# Mutating an antibody Fv against a DapH/DapD/GlmU-related protein

The target was a DapH/DapD/GlmU-related protein from Bacteroidaceae.

Target sequence, possibly a single domain: MDRRDCKKADRQHRNSAPVMIGDDCFIGAGTIILKGVTIGCRTIVGTDSVITKSLPADCIAGGNPCKVIKIRRPLNGC

Starting Fv, with heavy (H:) and light (L:) chains each numbered sequentially: VH: EVQLVESGGGLVQPGGSLRLSCAASGFTISNYGMHWVRQAPGKGLEWVAYINLDVNLTSYADSVKGRFTISADTSKNTAYLQMNSLRAEDTAVYYCARVPSEYSIDMAYWGQGTLVTVSS VL: DIQMTQSPSSLSASVGDRVTITCRASQSIAIEVAWYQQKPGKAPKLLIYSDDILASGVPSRFSGSRSGTDFTLTISSLQPEDFATYYCQQTDILLLRFTFGQGTKVEIK

The predicted pose of the binder on its target:
């Protein structure tokens, strides 16, 4: 009976937007990350930030709303 | 041409207040991080405060936290440092500085400085 | 704030000498260092940022490096116009706070 309902719930839940964090990131304490955000590799996010949009690799970001404050020297890969 | 002109320095008694201004030209202050840095006579540089309006961030050195407030008025393209509860150790030349670009944090463009003397 | 120790406090050198100035931070995580030159009566000038990136218009004889908590400014061949005081400045990236070293006065012998 409920397996069809479970599959429908699973499909709807699977369409949720997960948070993806690249390698070698540092996320400051108290930072909030909304669903569906991707944070690129080697990005540093300051404390108490509110991340509403995806951030590129190799940057320093912070604030509310969180935005790129500094572009770091990029490295290969992510 | 990027230019920064500090004003508002002067002689004040301990416990007094002053407001410094940093008039900016050649750029829009809401697009760049801004700093205040001070230098006591014959001494080294001391960072004081930072503001980034685009991300609603301010930060302060421990020595001034709770006494000084950095702010900006975008309509006047001017940054400010409100200094309250002044002490003798606050005597210094105060510089404002702008970051090199919109995506940077270091201090590339500097004003001429304004002298604040705290003495009774 | 992060503590920073800059050494030496002063040095004398001849034109053509290799000069090395060192700053030591109290931690190595989420820290970047910049270097500034200041001449008497003038505002500071940015030389190096992000540990080792040369600022625009700065001669290539200036370089920066990092080893753990030790940060170094090197002038490969000192020129007469390099007589100045040099400051390191660290950035705590997570808190976005800034701290200058005590300064190094470079005098020409």
């Amino acid at each position: 009976m409920d397996r069809r309902d479970c599959k429908k719930a699973d499909r709807q839940h699977r369409n949720s937007a997960p948070v993806m964090i690249g390698d070698d990131c540092f996320i400051g304490a108290g930072t909030i990350i909304l669903k569906g955000v991707t944070i690129g590799c080697r990005t540093i996010v300051g404390t108490d930030s509110v991340i509403t949009k995806s951030l590129p690799a190799d940057c320093i970001a912070g604030g509310n709303p969180c935005k790129v404050i500094k572009i770091r020297r990029p490295l290969n890969g992510c | 041409e990027v230019q920064l002109v500090e004003s508002g320095g002067g002689l004040v008694q301990p416990g007094g207040s002053l407001r410094l201004s940093c008039a900016a030209s050649g750029f829009t202050i809401s697009n760049y991080g801004m700093h205040w840095v001070r230098q006591a006579p014959g001494k080294g540089l001391e960072w004081v405060a930072y503001i980034n309006l685009d991300v609603n961030l301010t930060s302060y050195a421990d020595s001034v936290k709770g006494r000084f407030t950095i702010s900006a008025d975008t309509s006047k393209n001017t940054a400010y440092l409100q200094m309250n509860s002044l002490r003798a150790e606050d005597t210094a030349v105060y510089y404002c500085a702008r970051v090199p670009s919109e995506y940077s944090i270091d201090m590339a463009y500097w004003g001429q400085g304004t002298l604040v003397t705290v003495s009774s | 704030d992060i503590q920073m120790t800059q050494s030496p406090s002063s040095l004398s050198a001849s034109v053509g000498d290799r000069v090395t100035i060192t700053c030591r931070a109290s931690q190595s995580i989420a820290i970047e260092v910049a270097w500034y030159q200041q001449k008497p009566g003038k505002a500071p000038k940015l030389l190096i940022y992000s540990d080792d990136i040369l600022a625009s218009g700065v001669p290539s004889r200036f370089s920066g490096s990092r080893s753990g908590t030790d940060f170094t400014l090197t002038i490969s061949s000192l020129q007469p116009e390099d007589f100045a005081t040099y400051y390191c400045q660290q950035t705590d990236i997570l808190l976005l706070r800034f701290t200058f070293g005590q300064g190094t006065k470079v005098e020409i012998k």

All structures and binding outcomes here came from computational prediction, and none was measured.

## Mutant 1

H:D54E + L:L94I + L:L96H gave weaker predicted binding than the starting design. In CDR-H2, H:Asp54 had formed a salt bridge with target Lys67, whereas the longer glutamate only grazed it. In CDR-L3, L:Ile94 kept the leucine's contact with target Phe26 and its backbone hydrogen bond to Thr47, while L:His96 made only faint contacts. H:Tyr103 also lost its backbone hydrogen bond to target Ile71. The missing polar contacts may explain the result, but no single mutation could be blamed.

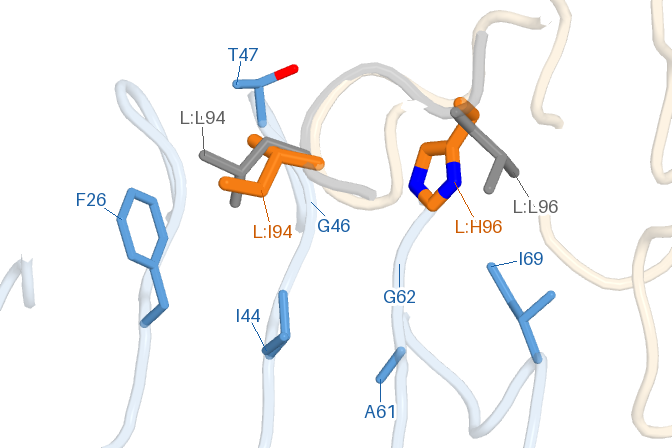
L:L94I and L:L96H near target Phe26, Thr47 and Ile69, with old side chains in gray, new ones in orange and target residues in blue. Throughout, dashed lines are the polar contacts of just the one model drawn; the text follows the consensus of the predictions, so the two can differ.

## Mutant 2

H:V55R + H:Y103F + H:S104V underperformed the starting design in silico, and the Fv could not be placed reliably on the target. H:Val55 had rested against target Lys67 and Ile69. In CDR-H3, H:Tyr103 and H:Ser104 had made backbone hydrogen bonds to Ile71 and Ile69 of the same target strand. Arginine beside a lysine, or a branched valine at the strand pairing, could have been disruptive, though the uncertain structure left this open.

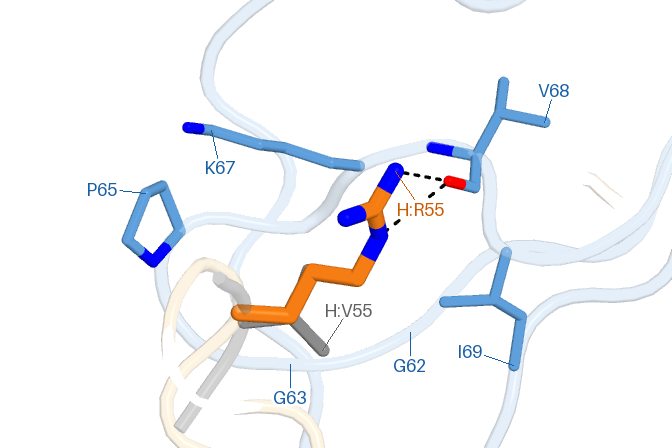
H:V55R with target Lys67, Val68 and Ile69.

## Mutant 3

H:N56S + H:S104Y + H:I105L produced a large predicted loss, with no dependable binding geometry. Originally, H:Asn56 had hydrogen-bonded to the backbone of target Asn64, and H:Ile105 had leaned on Lys70. Since H:Ser104 bonded through its backbone, it lay close to the target strand, where a tyrosine ring may have been hard to accommodate. The starting design remained the best so far.

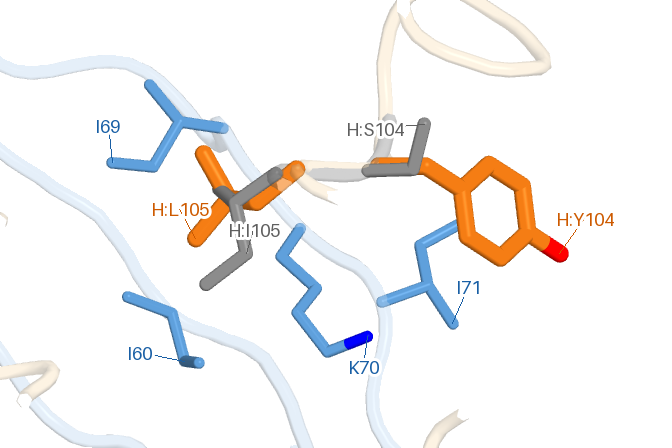
H:I105L and H:S104Y with target Ile69, Lys70 and Ile71.

## Mutant 4

With L:L94Q alone, predicted affinity was lower. Glutamine preserved both the contact with target Phe26 and the backbone hydrogen bond to Thr47, so the pattern of contacts did not explain the loss. A polar amide was plausibly a poorer partner than leucine for the face of an aromatic ring.

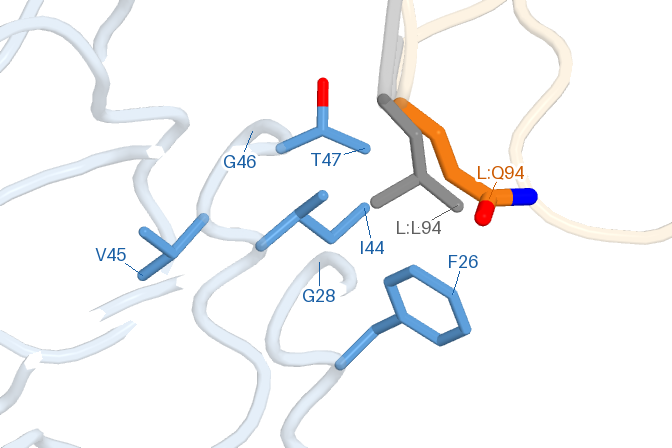
L:L94Q with target Phe26, Ile44 and Thr47.

## Mutant 5

L:I93A brought a predicted gain and became the best design so far. Despite its smaller size, alanine still reached target Ile44 and Ile60 from CDR-L3. Around it, L:Ala30 came against Ile44, and new hydrogen bonds linked the backbone of L:Ser50 to target Arg73 and that of H:Asp54 to Lys67. H:Val55 and H:Asn56 gave up their bonds to target Asn64.

These distant changes suggested that isoleucine had been too bulky, and that trimming it let the Fv settle differently.

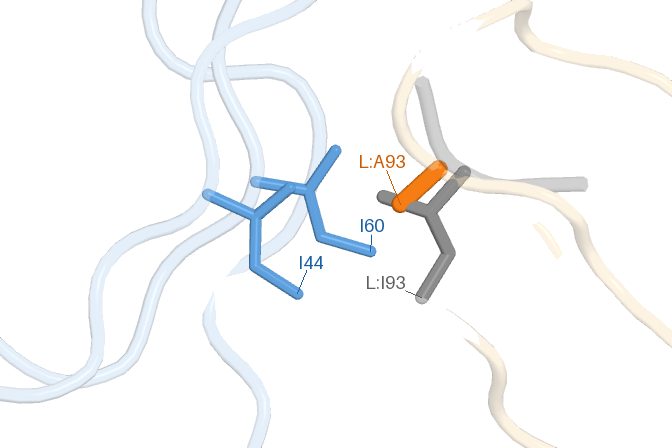
L:I93A with target Ile44 and Ile60.

## Mutant 6

H:Y50S + H:S104Y + H:D106P left predicted binding far weaker than that of mutant 5, and the complex was too uncertain to interpret. H:Tyr50 had only skimmed target Ile69, but H:Asp106 had formed a salt bridge with Lys70. Proline removed that charge and would constrain the CDR-H3 backbone. Tyrosine at H:104 again accompanied a large loss, though again alongside other mutations.

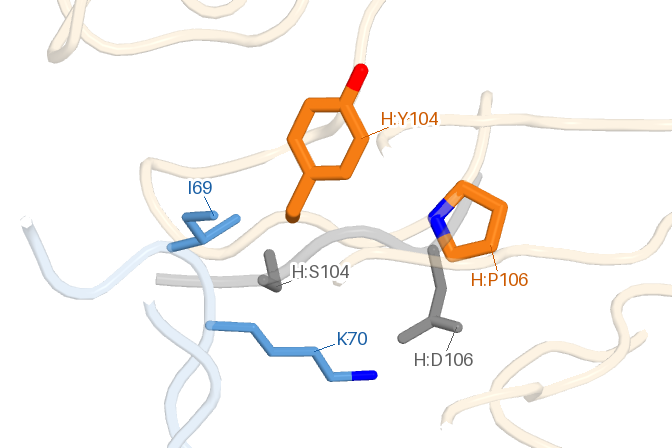
H:S104Y and H:D106P with target Ile69 and Lys70.

## Mutant 7

H:D54Y + L:I53F left predicted affinity about the same, so mutant 5 was retained. H:Tyr54 kept the backbone hydrogen bond to target Lys67 and added nonpolar contact with it. In CDR-L2, L:Phe53 lay against target Arg73, which isoleucine had only brushed. Aromatic rings can cover the long carbon chains of lysine and arginine, but here the extra contact brought no net benefit.

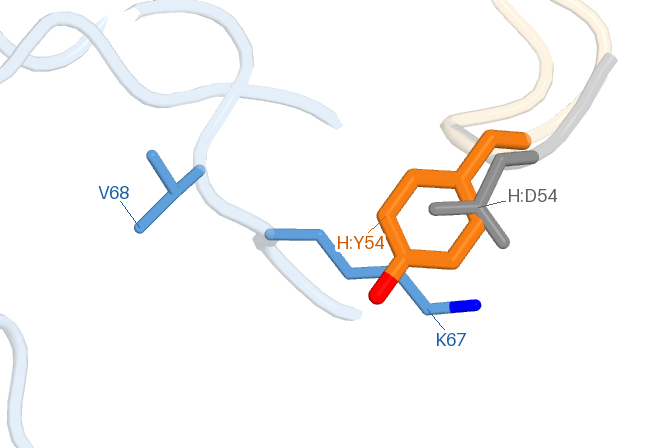
H:D54Y with target Lys67 and Val68.

## Mutant 8

L:I53L + L:L96Y outperformed mutant 5 in silico and became the best design so far. L:Leu96 had scarcely reached target Ile69. The tyrosine lay against Gly46, Gly62 and Ile69, and hydrogen-bonded to Ser49 and the backbone of Gly46 and Thr47. Glycines leave the main chain exposed, which suits a flat ring tipped with a hydroxyl.

L:Leu53 made firmer contact with target Arg73, and the CDR-H2 bonds to Asn64 returned. The tyrosine looked like the larger contributor, although it was not tested alone.

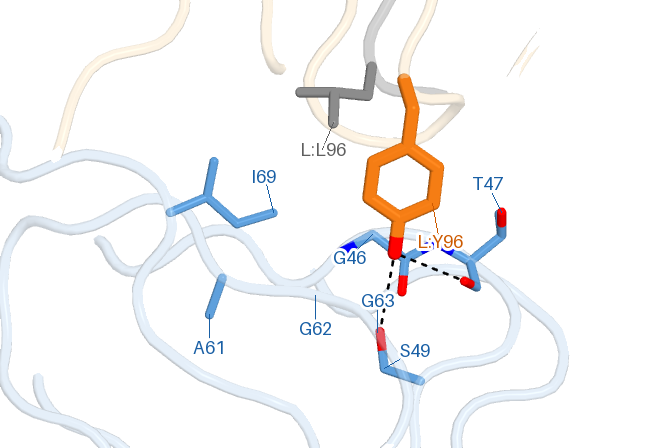
L:L96Y with target Gly46, Thr47, Ser49, Gly62 and Ile69.

## Mutant 9

L:A93I + L:Y96L caused a large predicted loss relative to mutant 8. These reversions restored the original CDR-L3 while keeping L:Leu53. Isoleucine touched the same target residues as alanine, Ile44 and Ile60, but L:Leu96 lost the tyrosine's hydrogen bonds and its cover of the glycines. The salt bridge from H:Asp106 to target Lys70 also disappeared. Leucine at L:53 was thus not enough to sustain the predicted gains without the CDR-L3 mutations.

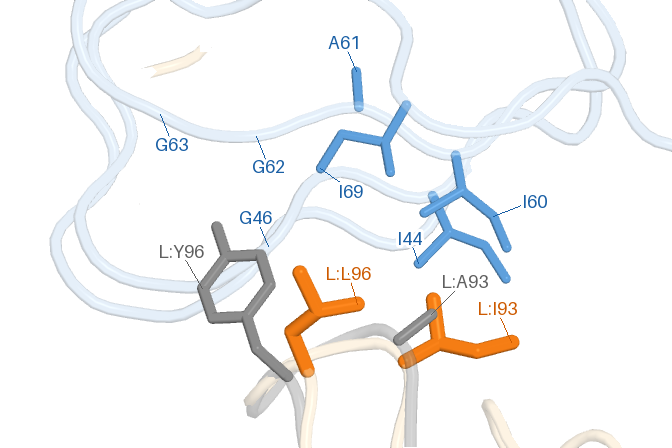
L:Y96L and L:A93I with target Ile44, Gly46, Ile60, Gly62 and Ile69.

## Mutant 10

Predicted binding was weaker with H:S104A. Serine had made a backbone hydrogen bond to target Ile69, and alanine kept only a glancing contact. Nearby, L:Glu32 shifted its nonpolar contact from target Lys70 to Arg72. Alanine has the same backbone groups as serine, so the bond was probably lost indirectly, through a small change in loop position. Mutant 8 stayed in place.

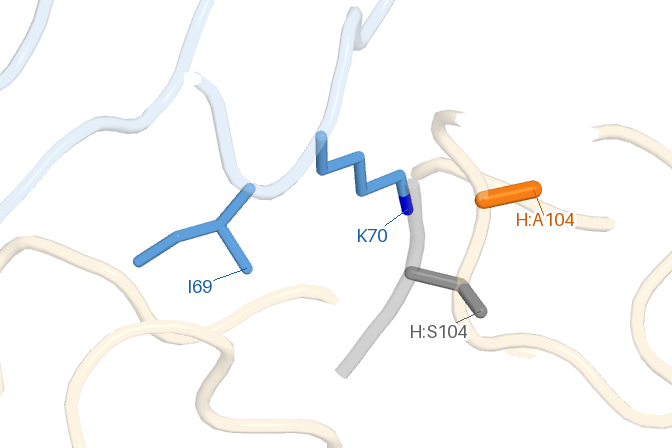
H:S104A with target Ile69 and Lys70.

## Mutant 11

H:L57F + H:Y103A + L:A30K badly underperformed mutant 8 in silico and yielded no trustworthy arrangement of the complex. H:Leu57 had been marginal, just reaching target Ile69. H:Tyr103 had covered Val68 and Ile71, and L:Ala30 had sat against Ile44. Removing the ring and putting a long, charged lysine beside a hydrophobic residue were both plausible causes.

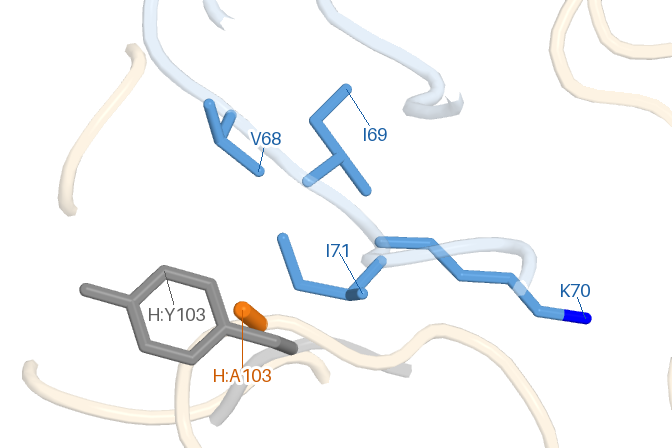
H:Y103A with target Val68, Lys70 and Ile71.

## Mutant 12

H:N56T + L:S50H + L:L53R lowered predicted affinity. Threonine lost the hydrogen bond from H:Asn56 to the backbone of target Asn64. L:His50 touched target Arg72 and Arg73 but gave up the serine's hydrogen bond to Lys70, which also lost its salt bridge with H:Asp106. L:Arg53 stayed against Arg73, bringing like charges together. This basic stretch of the target probably preferred hydrogen-bond acceptors to added positive charge.

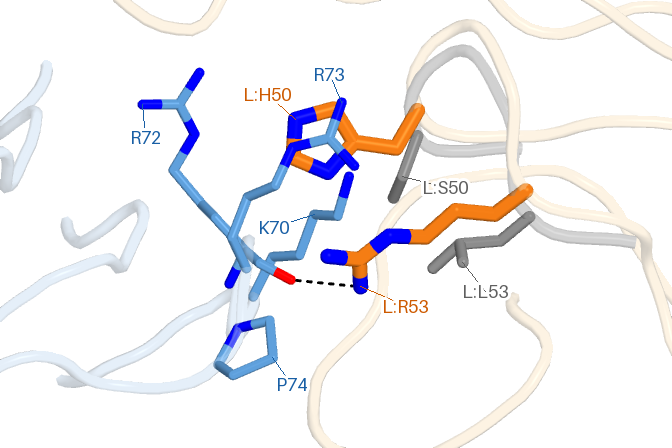
L:S50H and L:L53R with target Lys70, Arg72 and Arg73.

## Mutant 13

For H:Y50R + L:A93G, the predicted loss was large. Arginine at H:50, like tyrosine, hardly met target Ile69. Without the alanine methyl, L:Gly93 retained only slight contact with target Ile44 and Ile60, and CDR-H2 again lost its bonds to Asn64. Glycine may have left a gap or loosened CDR-L3, but the new arginine could also have been responsible.

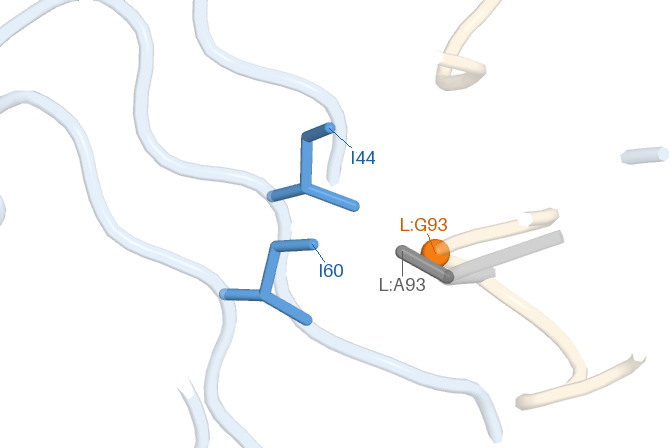
L:A93G with target Ile44 and Ile60.

## Mutant 14

L:A93V gave weaker predicted binding than mutant 8. Valine still contacted target Ile44 and Ile60, but L:Ala30 came away from Ile44, and L:Tyr96 exchanged its hydrogen bond to the Thr47 backbone for one to Ala61. Alanine had now outperformed both valine and isoleucine in silico as a single substitution, suggesting that branched side chains here pushed neighboring contacts out of place.

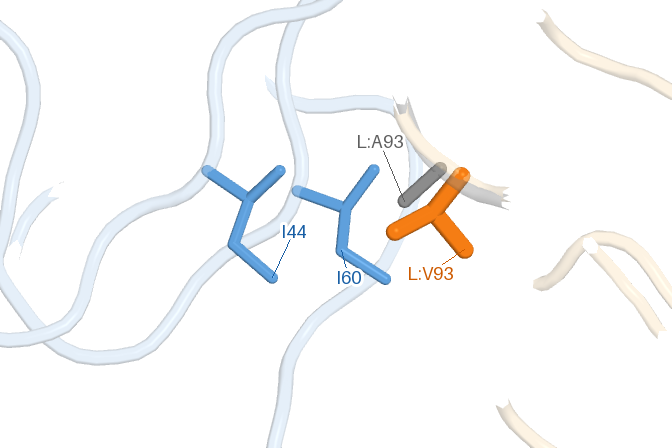
L:A93V with target Ile44 and Ile60.

## Mutant 15

H:D54R + H:S104A + L:D92Y raised predicted affinity and replaced mutant 8 as the best design so far. H:Arg54 gave up the aspartate's salt bridge with target Lys67. Instead, it bonded to that residue through its own backbone and also hydrogen-bonded to the backbone of Val68, an interaction well suited to a long hydrogen-bond donor.

H:Ala104 kept the backbone bond to target Ile69 that it had lost in mutant 10, so its effect appeared to depend on context. Neither residue at L:92 touched the target consistently, though L:Leu95 gained contact with Thr47. The CDR-H2 bonds to Asn64 and the bond from L:Tyr96 to Gly46 were lost. The gain could not be assigned to one mutation, and the whole set was carried forward.

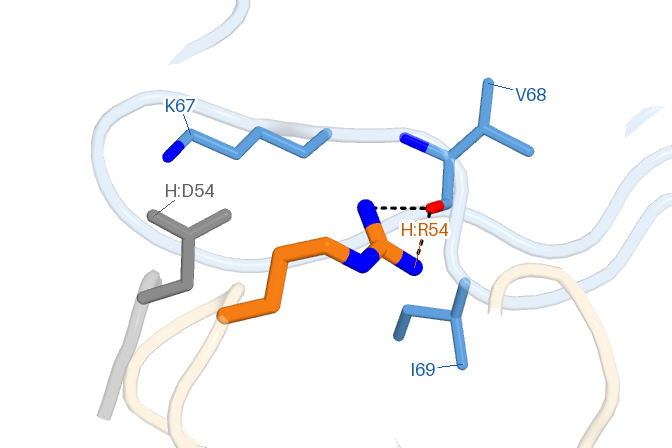
H:D54R with target Lys67, Val68 and Ile69.

## Mutant 16

L:L94Q + L:Y96F underperformed mutant 15 in silico. L:Gln94 kept contact with target Phe26 and Thr47 but lost the leucine's contact with Ile44. L:Phe96 still covered Gly46, Gly62 and Ile69 and also reached Ile60, yet without a hydroxyl it could not hydrogen-bond to Ser49. Because L:L94Q had already caused a predicted loss alone, the value of the hydroxyl remained uncertain.

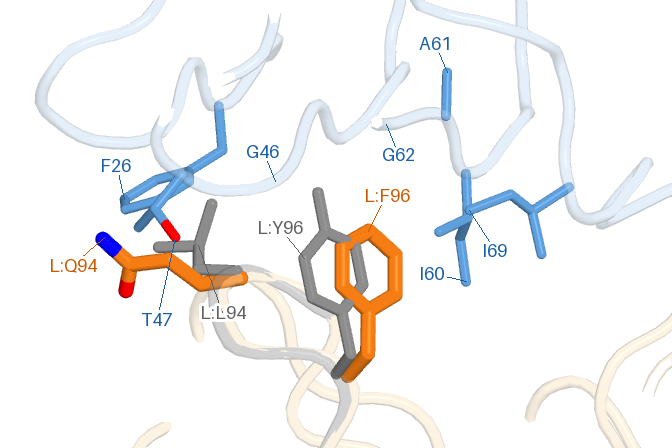
L:Y96F and L:L94Q with target Phe26, Gly46, Thr47, Gly62 and Ile69.

## Mutant 17

With L:E32T + L:L94Y, predicted binding was much weaker, and no reliable docking emerged. In CDR-L1, L:Glu32 had formed salt bridges with target Lys70 and Arg72, which a short, neutral threonine could not replace. Tyrosine may also have been too large where L:Leu94 had fitted against target Phe26 and Ile44. Neither mutation was kept.

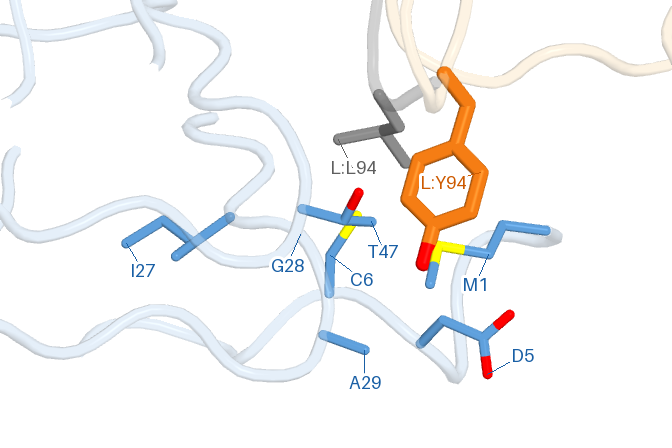
L:L94Y, with the mutant laid onto the earlier design's pose, near target Ile27, Gly28, Ala29 and Thr47.

## The best design

Mutant 15 was the best overall, carrying H:D54R + H:S104A + L:I53L + L:D92Y + L:I93A + L:L96Y. Its predicted binding was far stronger than that of the starting design, and its interface was modelled with confidence.

Final sequences: VH: EVQLVESGGGLVQPGGSLRLSCAASGFTISNYGMHWVRQAPGKGLEWVAYINLRVNLTSYADSVKGRFTISADTSKNTAYLQMNSLRAEDTAVYYCARVPSEYAIDMAYWGQGTLVTVSS VL: DIQMTQSPSSLSASVGDRVTITCRASQSIAIEVAWYQQKPGKAPKLLIYSDDLLASGVPSRFSGSRSGTDFTLTISSLQPEDFATYYCQQTYALLYRFTFGQGTKVEIK

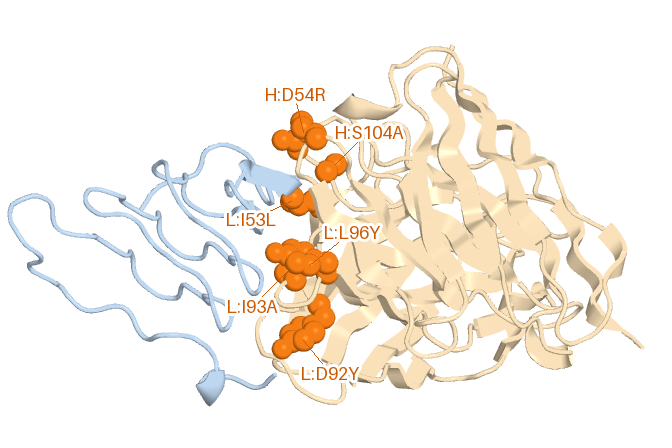
The final complex, with the target in pale blue, the binder in pale orange and side chains that differ from the start as orange spheres.

## What the predictions favor

Against the target's hydrophobic and glycine-rich surface, the predictions favored a closely fitted CDR-L3: alanine at L:93 against Ile44 and Ile60, leucine at L:94 against Phe26, and tyrosine at L:96 over Gly46, Gly62 and Ile69, bonding to Ser49. Branched residues at L:93 and glutamine at L:94 were disfavored even as single mutations.

Along the target strand from Lys67 to Ile71, the best design relied on backbone hydrogen bonds, with a ring at H:103, a small residue at H:104 and aliphatic side chains at H:55, H:57 and H:105. Larger residues at H:104 appeared only in losing combinations. H:54 did not need to be acidic, since arginine there bonded to the backbone of target Val68.

At target Lys70, Arg72 and Arg73, the favored arrangement kept the acidic L:Glu32, L:Asp52 and H:Asp106, with L:Ser50 for hydrogen bonding and an uncharged, hydrophobic residue at L:53. Combinations that removed L:Glu32 or H:Asp106, or placed arginine at L:53, gave predicted losses, making these changes to avoid.